The target is a DUF4176 domain-containing protein from Lachnospiraceae, and the sequence used here may be just one domain of it.

Target sequence: MNDNYLKLGSVFMQKTPNTMPLMVVGYLPVHPDTEEMYDYLVVLYPQGWISENSLLMIDHEEVGEVLFGGYFDEKTDEVMSKIQALE

Starting binder, a nanobody (VHH) of 119 residues: QVQLVESGGGLVQAGGSLRLSCAASGSIPSVNVMGWYRQAPGKQRELVAAIFNGRIKFYADSVKGRFTISRDNAKNTVYLQMNSLKPGDTAVYYCNLQQMYDYRLKGYWGQGTQVTVSS

Predicted complex (target, then binder):
């Protein structure tokens, strides 16, 4: 397991080139049709959620450069521990 | 499943203008980002400008105030108006389309169009 899971509000680039950064808005999303689980629910930065098609699901392996690490406190630690225990 | 065709490149003197066009064809979803990247010899490809759903525009700092991105949604065509061109703008300009579908991004690239700005 990777101890460096991105925090909520983290902004990062994918390893492959694209036009905009992504922002973490959730964890362990499950695709409604395939039931596949991913690491992060993300949106395009800076526009965020514009429509139902704005939500993206990606795995930690796709995370490239991290531009901003998100807010952190002890509540974040509790969530991260529970997420890592499920993986 | 998406094809991008760039046009409008060429040779221009410093201070001049060019307008690039990129026509997208194929199965284009309504939610997408189109934009322009450029790559000079020996440098990495960099974002120049992007437009989301024909409305929200983003520019690299190096081109703000000189370049304007716009989109004709009916034609699925994006334009880059390049004014006050400098020799440092010399590069191959690539059109890009990012579609958001099924919780994933899928990107397409054009073949590029050369822009050369002489002093």
């Amino acid at each position: 397991m990777n101890d460096n899971y991105l925090k909520l509000g983290s902004v990062f680039m994918q390893k492959t080139p694209n036009t905009m950064p992504l922002m973490v808005v959730g964890y362990l999303p499950v695709h409604p049709d395939t039931e596949e689980m991913y690491d992060y629910l993300v949106v395009l930065y800076p526009q965020g959620w514009i429509s139902e098609n704005s939500l993206l699901m990606i795995d930690h392996e796709e995370v490239g450069e991290v531009l901003f690490g998100g807010y952190f406190d002890e509540k974040t630690d509790e969530v991260m521990s529970k997420i890592q225990a499920l993986e | 499943q998406v094809q991008l065709v760039e046009s409008g490149g060429g040779l221009v003197q410093a201070g001049g203008s060019l307008r690039l066009s990129c026509a997208a064809s194929g199965s284009i979803p309504s939610v997408n980002v189109m934009g322009w990247y450029r790559q000079a010899p020996g440098k990495q490809r960099e974002l120049v400008a992007a437009i989301f759903n024909g409305r929200i525009k983003f520019y690299a700092d190096s081109v703000k105030g000189r370049f304007t991105i716009s989109r004709d949604n009916a034609k699925n065509t994006v334009y880059l108006q390049m004014n006050s061109l400098k020799p440092g703008d010399t590069a191959v300009y690539y059109c890009n389309l990012q579609q958001m579908y099924d919780y994933r991004l899928k990107g397409y690239w054009g073949q590029g169009t050369q822009v050369t700005v002489s002093s």

The site on the target combines strand residues such as Leu44, Leu56 and Met57, helical Asn53 and Ser54, and loops carrying Pro17, Thr19, Met20, His31, Pro46 and Gln47. Numbering runs sequentially along each chain, with no antibody scheme. All structures and binding effects described here come from prediction, not from measurement.

Each candidate is built on the current lead, the best design up to that point, and compared with it. The first lead is the starting nanobody, which has no reliably modelled position on the target.

## Tryptophan at 103

What does p.Tyr103Trp, in the binder's CDR3, do to predicted binding?

It weakens it, and the mutation is dropped. Tryptophan keeps an aromatic ring but is bulkier and lacks the hydroxyl. Neither design docks convincingly, so no particular contact can be blamed.

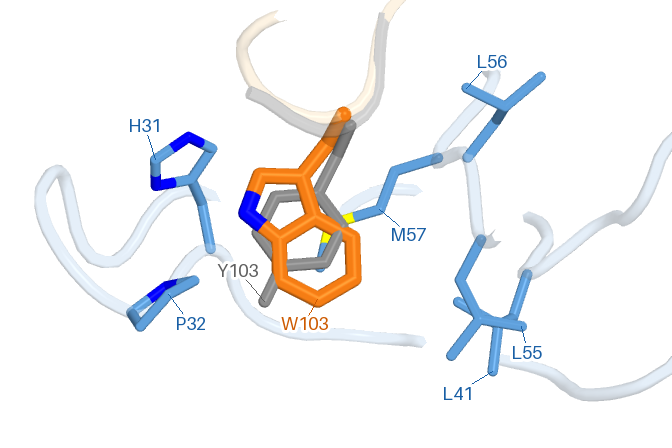
Binder p.Tyr103Trp with target His31, Pro32, Leu55 and Met57; in the close-ups, the old side chain is gray, the new one orange and target residues blue. Dashes in these pictures mark polar contacts in a single prediction; the text goes by what most predictions agree on, which may be fewer bonds.

## Glutamate at 103

How does the binder fare with p.Tyr103Glu?

This candidate underperforms in silico and is set aside. A flexible, negatively charged side chain replaces the ring. Either the lost ring or the added charge could matter, but the placement is too uncertain to tell.

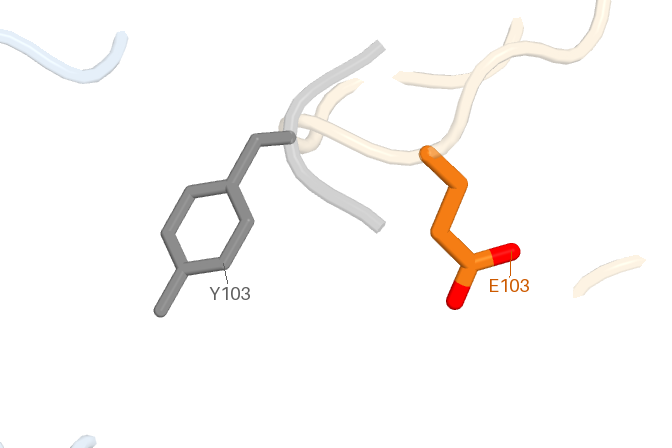
Binder p.Tyr103Glu, with the old binder laid onto the new pose and no target residue near enough to draw.

## Tyrosine at 102

What happens with the neighboring CDR3 mutation p.Asp102Tyr?

Computed binding goes down, so the binder keeps Asp102. The swap removes a negative charge and adds a large ring, and the nanobody still finds no dependable position on the target.

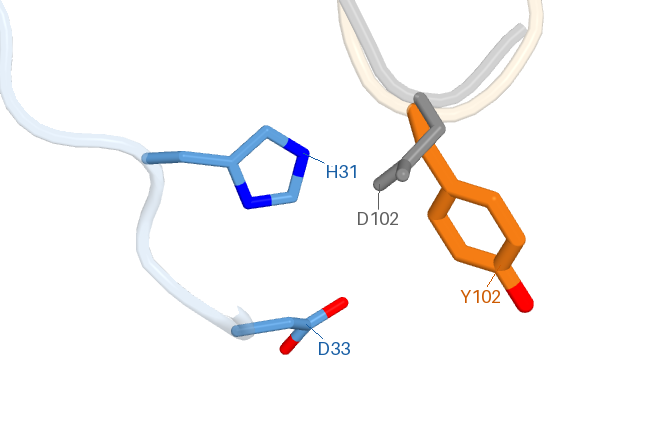
Binder p.Asp102Tyr with target His31 and Asp33.

## Serine at 105

How does p.Leu105Ser, also in CDR3, compare with the current lead?

Predicted binding is weaker, and Leu105 stays. Small, polar serine offers far less hydrophobic surface than leucine. That is a plausible cost, though no trustworthy model shows what either residue touches.

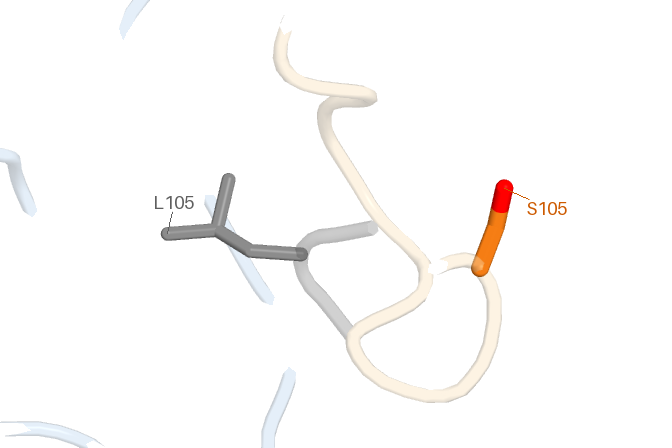
Binder p.Leu105Ser, with the old binder overlaid on the new pose and no target residue within drawing range.

## Positions 33, 56 and 105

What comes of combining p.Val33Thr in the binder's CDR1, p.Ile56Leu in CDR2 and p.Leu105Tyr in CDR3?

The trio underperforms in silico and is discarded. It adds a hydroxyl at 33, moves a branch at 56 and introduces a ring at 105. With simultaneous changes and no settled pose, the loss cannot be assigned to any one.

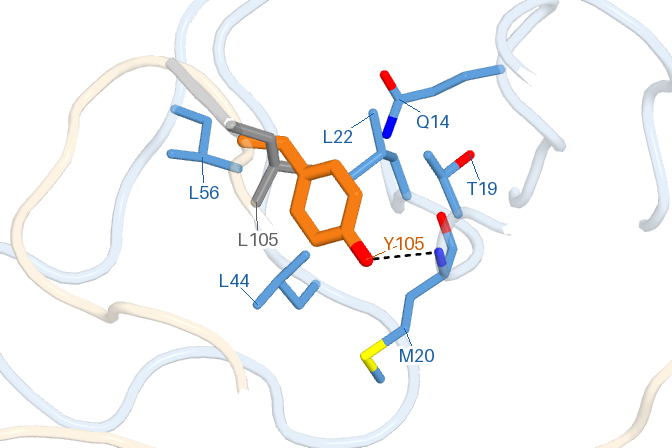
Binder p.Leu105Tyr with target Thr19, Met20, Leu44 and Leu56.

## Asparagine at 104

Which way does p.Arg104Asn in CDR3 move computed binding?

It goes down, and the current lead is unchanged. Asparagine can still form hydrogen bonds, but it lacks arginine's reach and positive charge. The docking is too doubtful to show which property is missed.

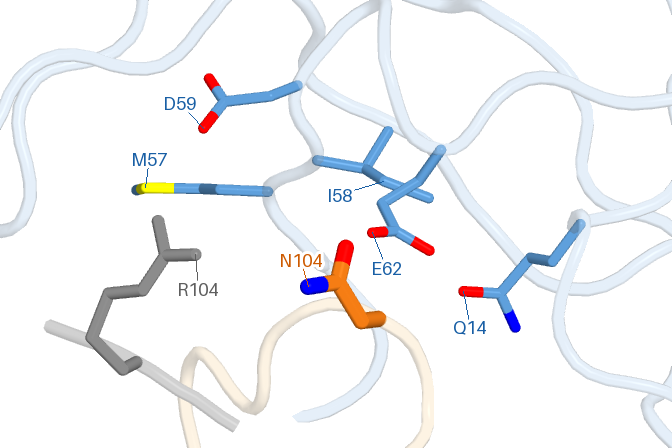
Binder p.Arg104Asn with target Met57, Asp59 and Glu62, the old binder laid onto the new pose.

## Isoleucine at 52

What is the effect of p.Phe52Ile in the binder's CDR2?

Predicted binding is about the same, so Phe52 remains. A branched hydrophobic side chain replaces an aromatic one. Since neither version is placed reliably, the tie says little about what a formed interface would tolerate.

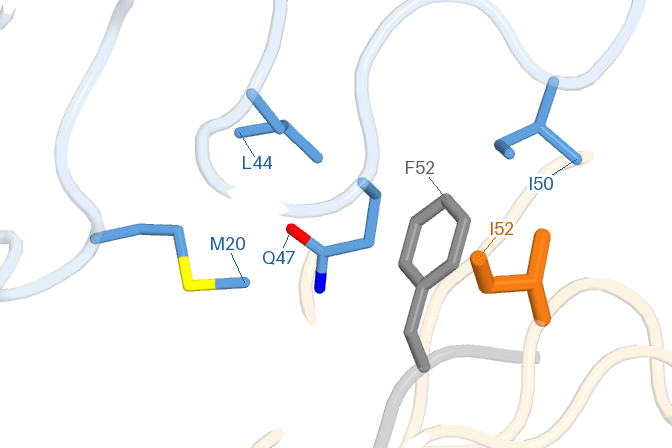
Binder p.Phe52Ile with target Met20, Leu44, Gln47 and Ile50.

## Proline at 102

How does CDR3 respond to p.Asp102Pro?

The candidate underperforms in silico and is not kept. Proline restricts the backbone and removes both its amide hydrogen and the aspartate's charge. Tyrosine also fares worse here, hinting that aspartate itself is useful, although no dependable contacts support this.

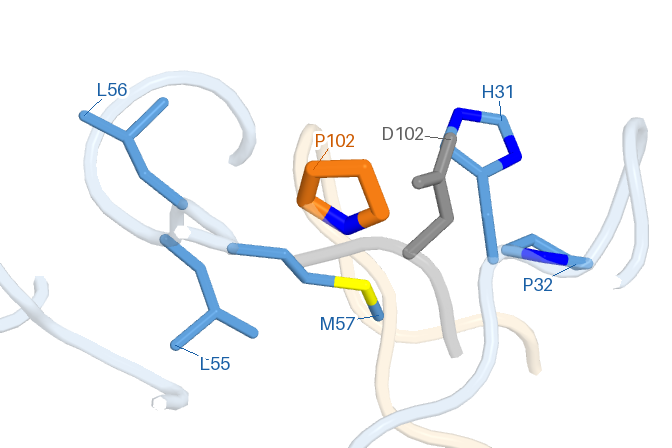
Binder p.Asp102Pro with target His31, Pro32 and Met57, the old binder superimposed on the new pose.

## Valine at 103

What does the binder's p.Tyr103Val mutation produce?

Weaker predicted binding, which leaves the current lead in place. Valine is hydrophobic but short, so hydrophobicity alone seems not to replace tyrosine. The pose remains unresolved.

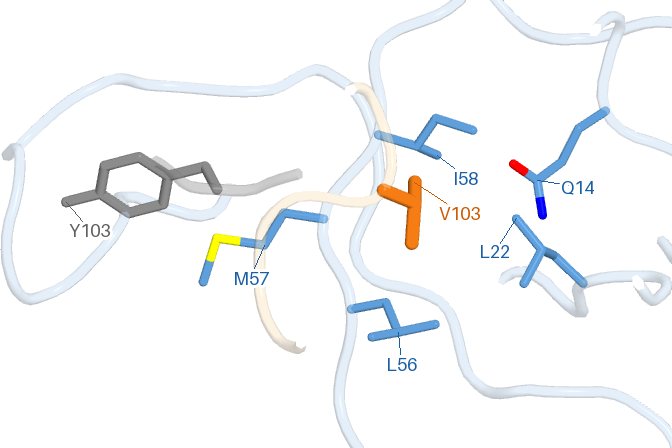
Binder p.Tyr103Val with target Leu22, Leu56 and Met57, the old binder laid onto the new pose.

## Positions 52, 56 and 103

How do p.Phe52Leu and p.Ile56Asn in the binder's CDR2 perform alongside p.Tyr103Trp?

Computed binding falls, and none is carried forward. Tryptophan at 103 is unfavorable by itself, and the smaller residue at 52 and polar one at 56 do not rescue it. There is no credible pose to explain more.

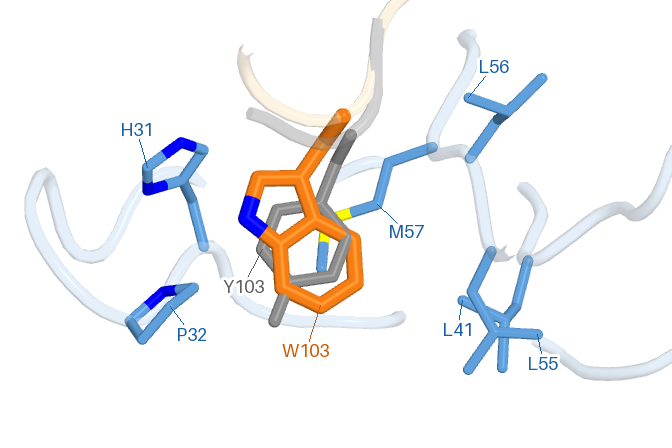
Binder p.Tyr103Trp with target His31, Pro32, Leu55 and Met57.

## Asparagine at 103

Where does p.Tyr103Asn leave the binder?

It underperforms the current lead in silico, so tyrosine stays. Asparagine offers hydrogen bonding without the broad ring. Polarity alone seems insufficient too, though this model is again too uncertain to interpret.

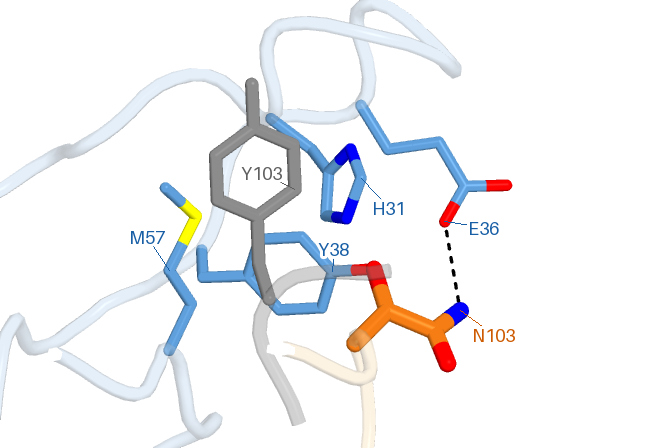
Binder p.Tyr103Asn with target His31, Glu36, Tyr38 and Met57, the old binder overlaid on the new pose.

## Positions 31, 102 and 103

What follows from p.Val31His in the binder's CDR1 together with p.Asp102Asn and p.Tyr103Val in CDR3?

Predicted binding is weaker, and the set is dropped. Valine at 103 already loses ground alone, so the result says little about adding histidine at 31 or neutralizing 102. No firm placement emerges.

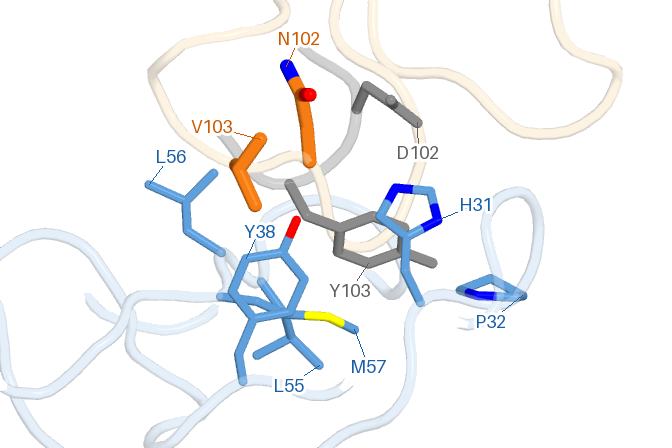
Binder p.Tyr103Val and p.Asp102Asn with target His31, Pro32, Tyr38 and Met57.

## Positions 96, 103 and 104

How does a CDR3 carrying p.Asn96Ser, p.Tyr103Arg and p.Arg104Met compare?

Computed binding goes down, and the current lead stands. The mutations shorten residue 96, remove the ring at 103 and shift a positive charge along by one position. Their effects cannot be separated, and the docking stays ambiguous.

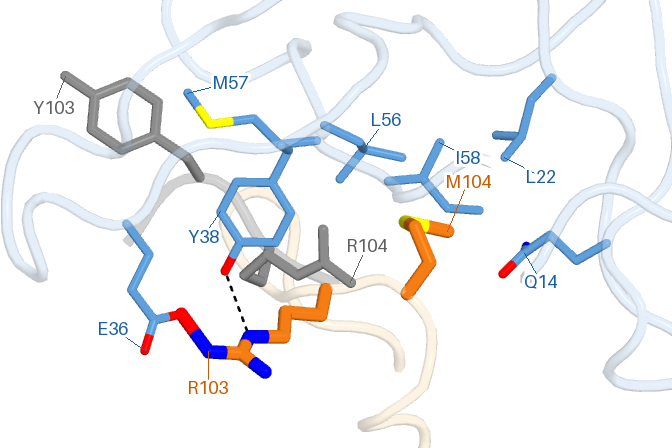
Binder p.Tyr103Arg and p.Arg104Met with target Glu36, Tyr38, Leu56 and Met57, the old binder laid onto the new pose.

## Alanine at 103

What happens when p.Tyr103Ala trims the binder's side chain to a methyl group?

The candidate underperforms in silico and is set aside, still without a reliable pose. Larger, smaller, polar and charged replacements have all fared worse, suggesting that tyrosine's particular shape and chemistry suit this position.

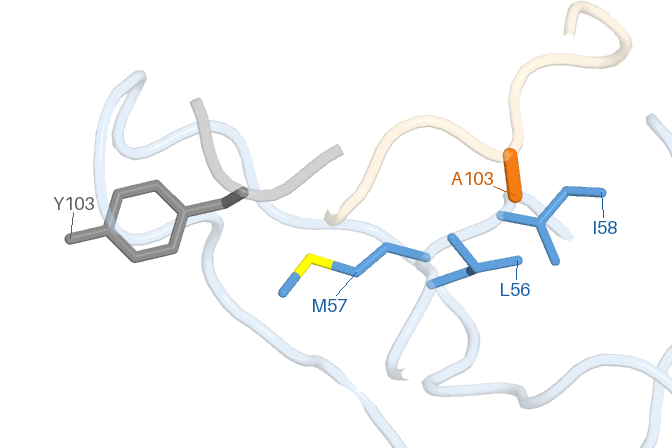
Binder p.Tyr103Ala with target Leu56, Met57 and Ile58, the old binder superimposed on the new pose.

## Leucine at 58

What does p.Phe58Leu in the binder's CDR2 do?

Predicted binding is stronger, and this candidate becomes the current lead. Where the phenylalanine version has no dependable pose, binder Leu58 now sits lightly against target Met20 and Pro46, both nonpolar partners suited to leucine. Such faint contact hardly explains the gain. One possibility is that removing the rigid ring lets the rest of the nanobody settle.

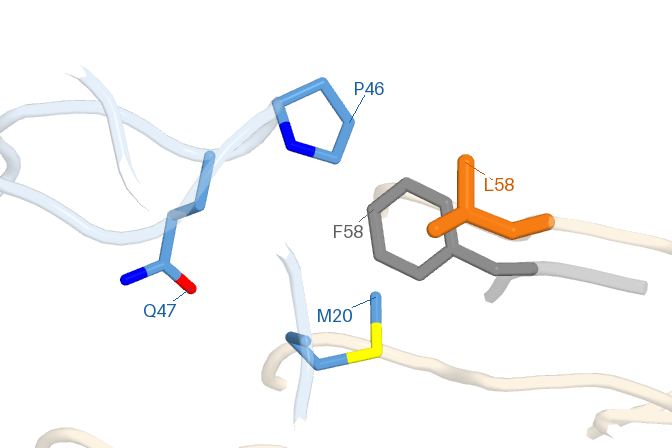
Binder p.Phe58Leu with target Met20, Pro46 and Gln47.

## Alanine at 100

With Leu58 in place, how does p.Met100Ala in CDR3 fare?

It outperforms in silico and takes over as the current lead. Binder Met100 rests against target Leu44, Ser54 and Leu56, whereas alanine only grazes target Asn53 and Leu56. Meanwhile, binder Val31 gains packing against target Ser54.

The long methionine may have been crowding the interface, with alanine making room for CDR1 to approach. A side chain that makes contacts is not necessarily helping.

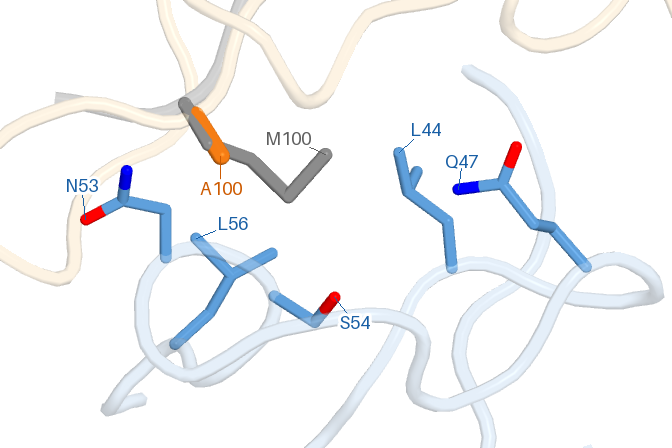
Binder p.Met100Ala with target Leu44, Asn53, Ser54 and Leu56.

## Tyrosine at 105

What does p.Leu105Tyr do as a single mutation of the current lead?

Computed binding drops sharply, and Leu105 is retained. The leucine nestles against target Leu44 and Leu56, while tyrosine gives up both and lies against target Thr19. Binder Val31 loses its packing on target Asn53 and Ser54, and framework Leu47 loses target Met20. New contacts from binder Gln98 to target Met20, and binder Ala100 to target Ser54 and Leu56, do not compensate.

The ring probably fits this hydrophobic patch poorly and shifts the binder. Since serine also underperforms here, the position seems to need a medium-sized aliphatic side chain.

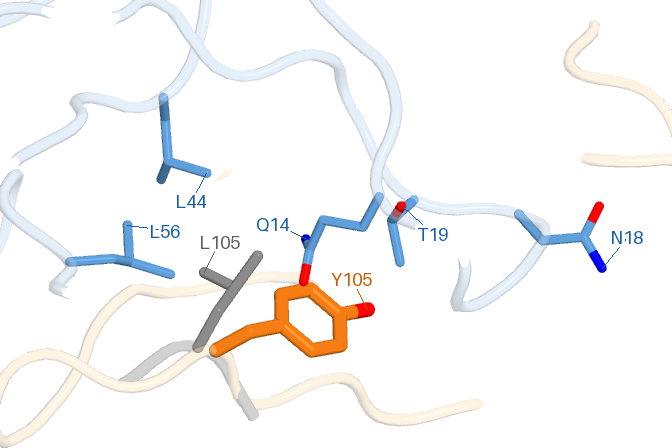
Binder p.Leu105Tyr with target Gln14, Thr19, Leu44 and Leu56.

## Positions 53, 98 and 104

What results from p.Asn53Ser in the binder's CDR2 with p.Gln98Leu and p.Arg104Lys in CDR3?

Predicted binding is stronger, and all three enter the current lead. Binder Ser53, like the asparagine before it, just brushes target Gln47 and Ile50. Binder Gln98 hydrogen-bonds to the backbone of target Asn18 and Met20 and touches Thr19. Leucine gives up those bonds but packs against target Pro17, Thr19 and Met20.

Binder Arg104 only skims target Tyr38, Leu56 and Met57, whereas lysine lies against Tyr38 and hydrogen-bonds to the Met57 backbone. Elsewhere, binder Leu58 closes onto target Met20, while binder Ala50 loses that partner and binder Phe52 loses target Tyr45.

Nonpolar packing at 98 and a better-placed amine at 104 are both plausible contributors, but no candidate tests any of these mutations alone.

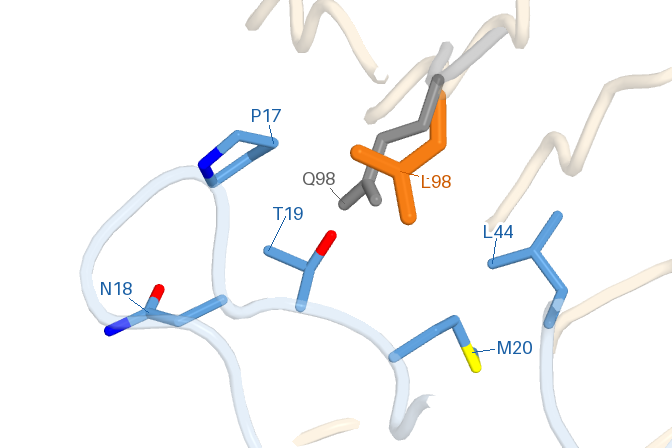
Binder p.Gln98Leu with target Pro17, Asn18, Thr19 and Met20.

## Alanine at 107

How does the added methyl group of p.Gly107Ala in CDR3 affect the design?

The candidate underperforms in silico by a wide margin, so glycine stays. Binder Gly107 is barely in reach of target Pro17, and alanine presses against it. Binder Ala100 gains packing on target Leu56 and binder Asp102 on target His31, while binder Tyr103 gains a hydrogen bond to target Glu52.

CDR1 pays a price, however. Binder Ser30 loses its hydrogen bond to target Asn53, binder Val31 leaves target Ser54, and binder Val33 leaves target Met20. The methyl may tilt the binder, or the loop may need a backbone shape that favors glycine.

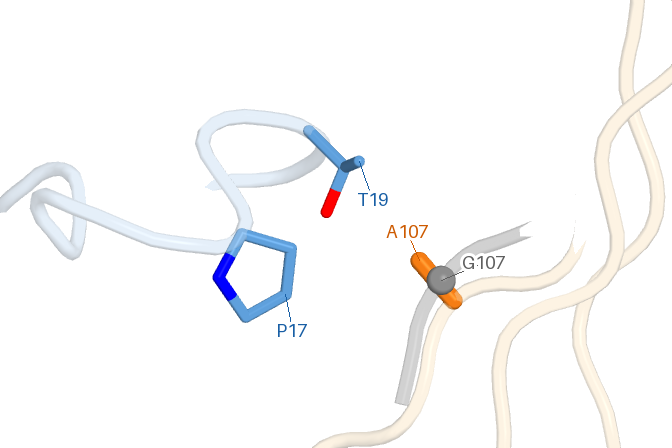
Binder p.Gly107Ala with target Pro17 and Thr19.

## What this target asks of a binder

The best design overall carries p.Asn53Ser, p.Phe58Leu, p.Gln98Leu, p.Met100Ala and p.Arg104Lys. Its predicted binding is far stronger than the starting nanobody's, and its interface is modelled with confidence.

Final sequence: QVQLVESGGGLVQAGGSLRLSCAASGSIPSVNVMGWYRQAPGKQRELVAAIFSGRIKLYADSVKGRFTISRDNAKNTVYLQMNSLKPGDTAVYYCNLLQAYDYKLKGYWGQGTQVTVSS

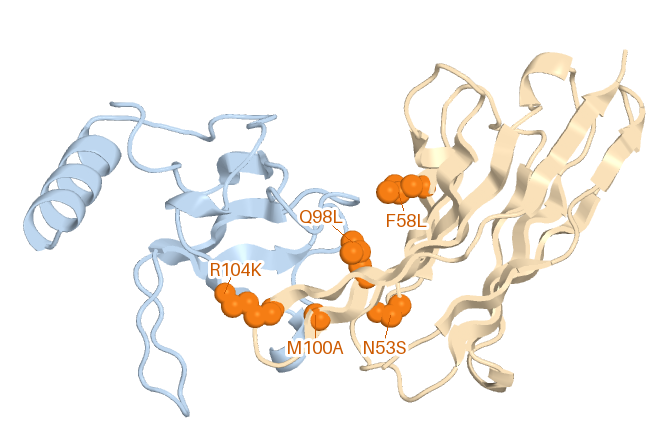
The whole final complex, with the target pale blue, the binder pale orange and side chains that differ from the start as orange spheres.

The predictions favor hydrophobic cover for target Met20, supplied by binder Val33, Leu47, Phe52, Leu58 and Leu98. Binder Phe52 and Ile56 also pack against target Pro46 and Gln47, and binder Leu105 meets target Pro17, Leu44 and Leu56.

In CDR3, they favor tyrosine at 103, which lies against target His31, Pro32, Leu55 and Met57 and forms a backbone-to-backbone hydrogen bond with Met57. Binder Lys104 also bonds to that backbone, though its benefit is seen only in combination. Binder Asp102 hydrogen-bonds to target His31 and beats the replacements tried, despite sitting near the like charge of target Asp33.

Other modelled contacts are present but not tested individually. Binder Tyr37 and Asn96 hydrogen-bond to target Thr19, and binder Trp109 packs against it. Binder Ser30 bonds to target Asn53, the binder's Gly54 backbone bonds to target Gln47, and binder Val31 packs against target Ile50, Asn53 and Ser54.

Finally, the predictions favor restraint in size: leucine over phenylalanine at binder position 58, alanine over methionine at 100, and glycine at 107. The changes to avoid are replacing Tyr103, putting serine or tyrosine at 105, and adding bulk that gains a local contact while loosening CDR1's hold on the target.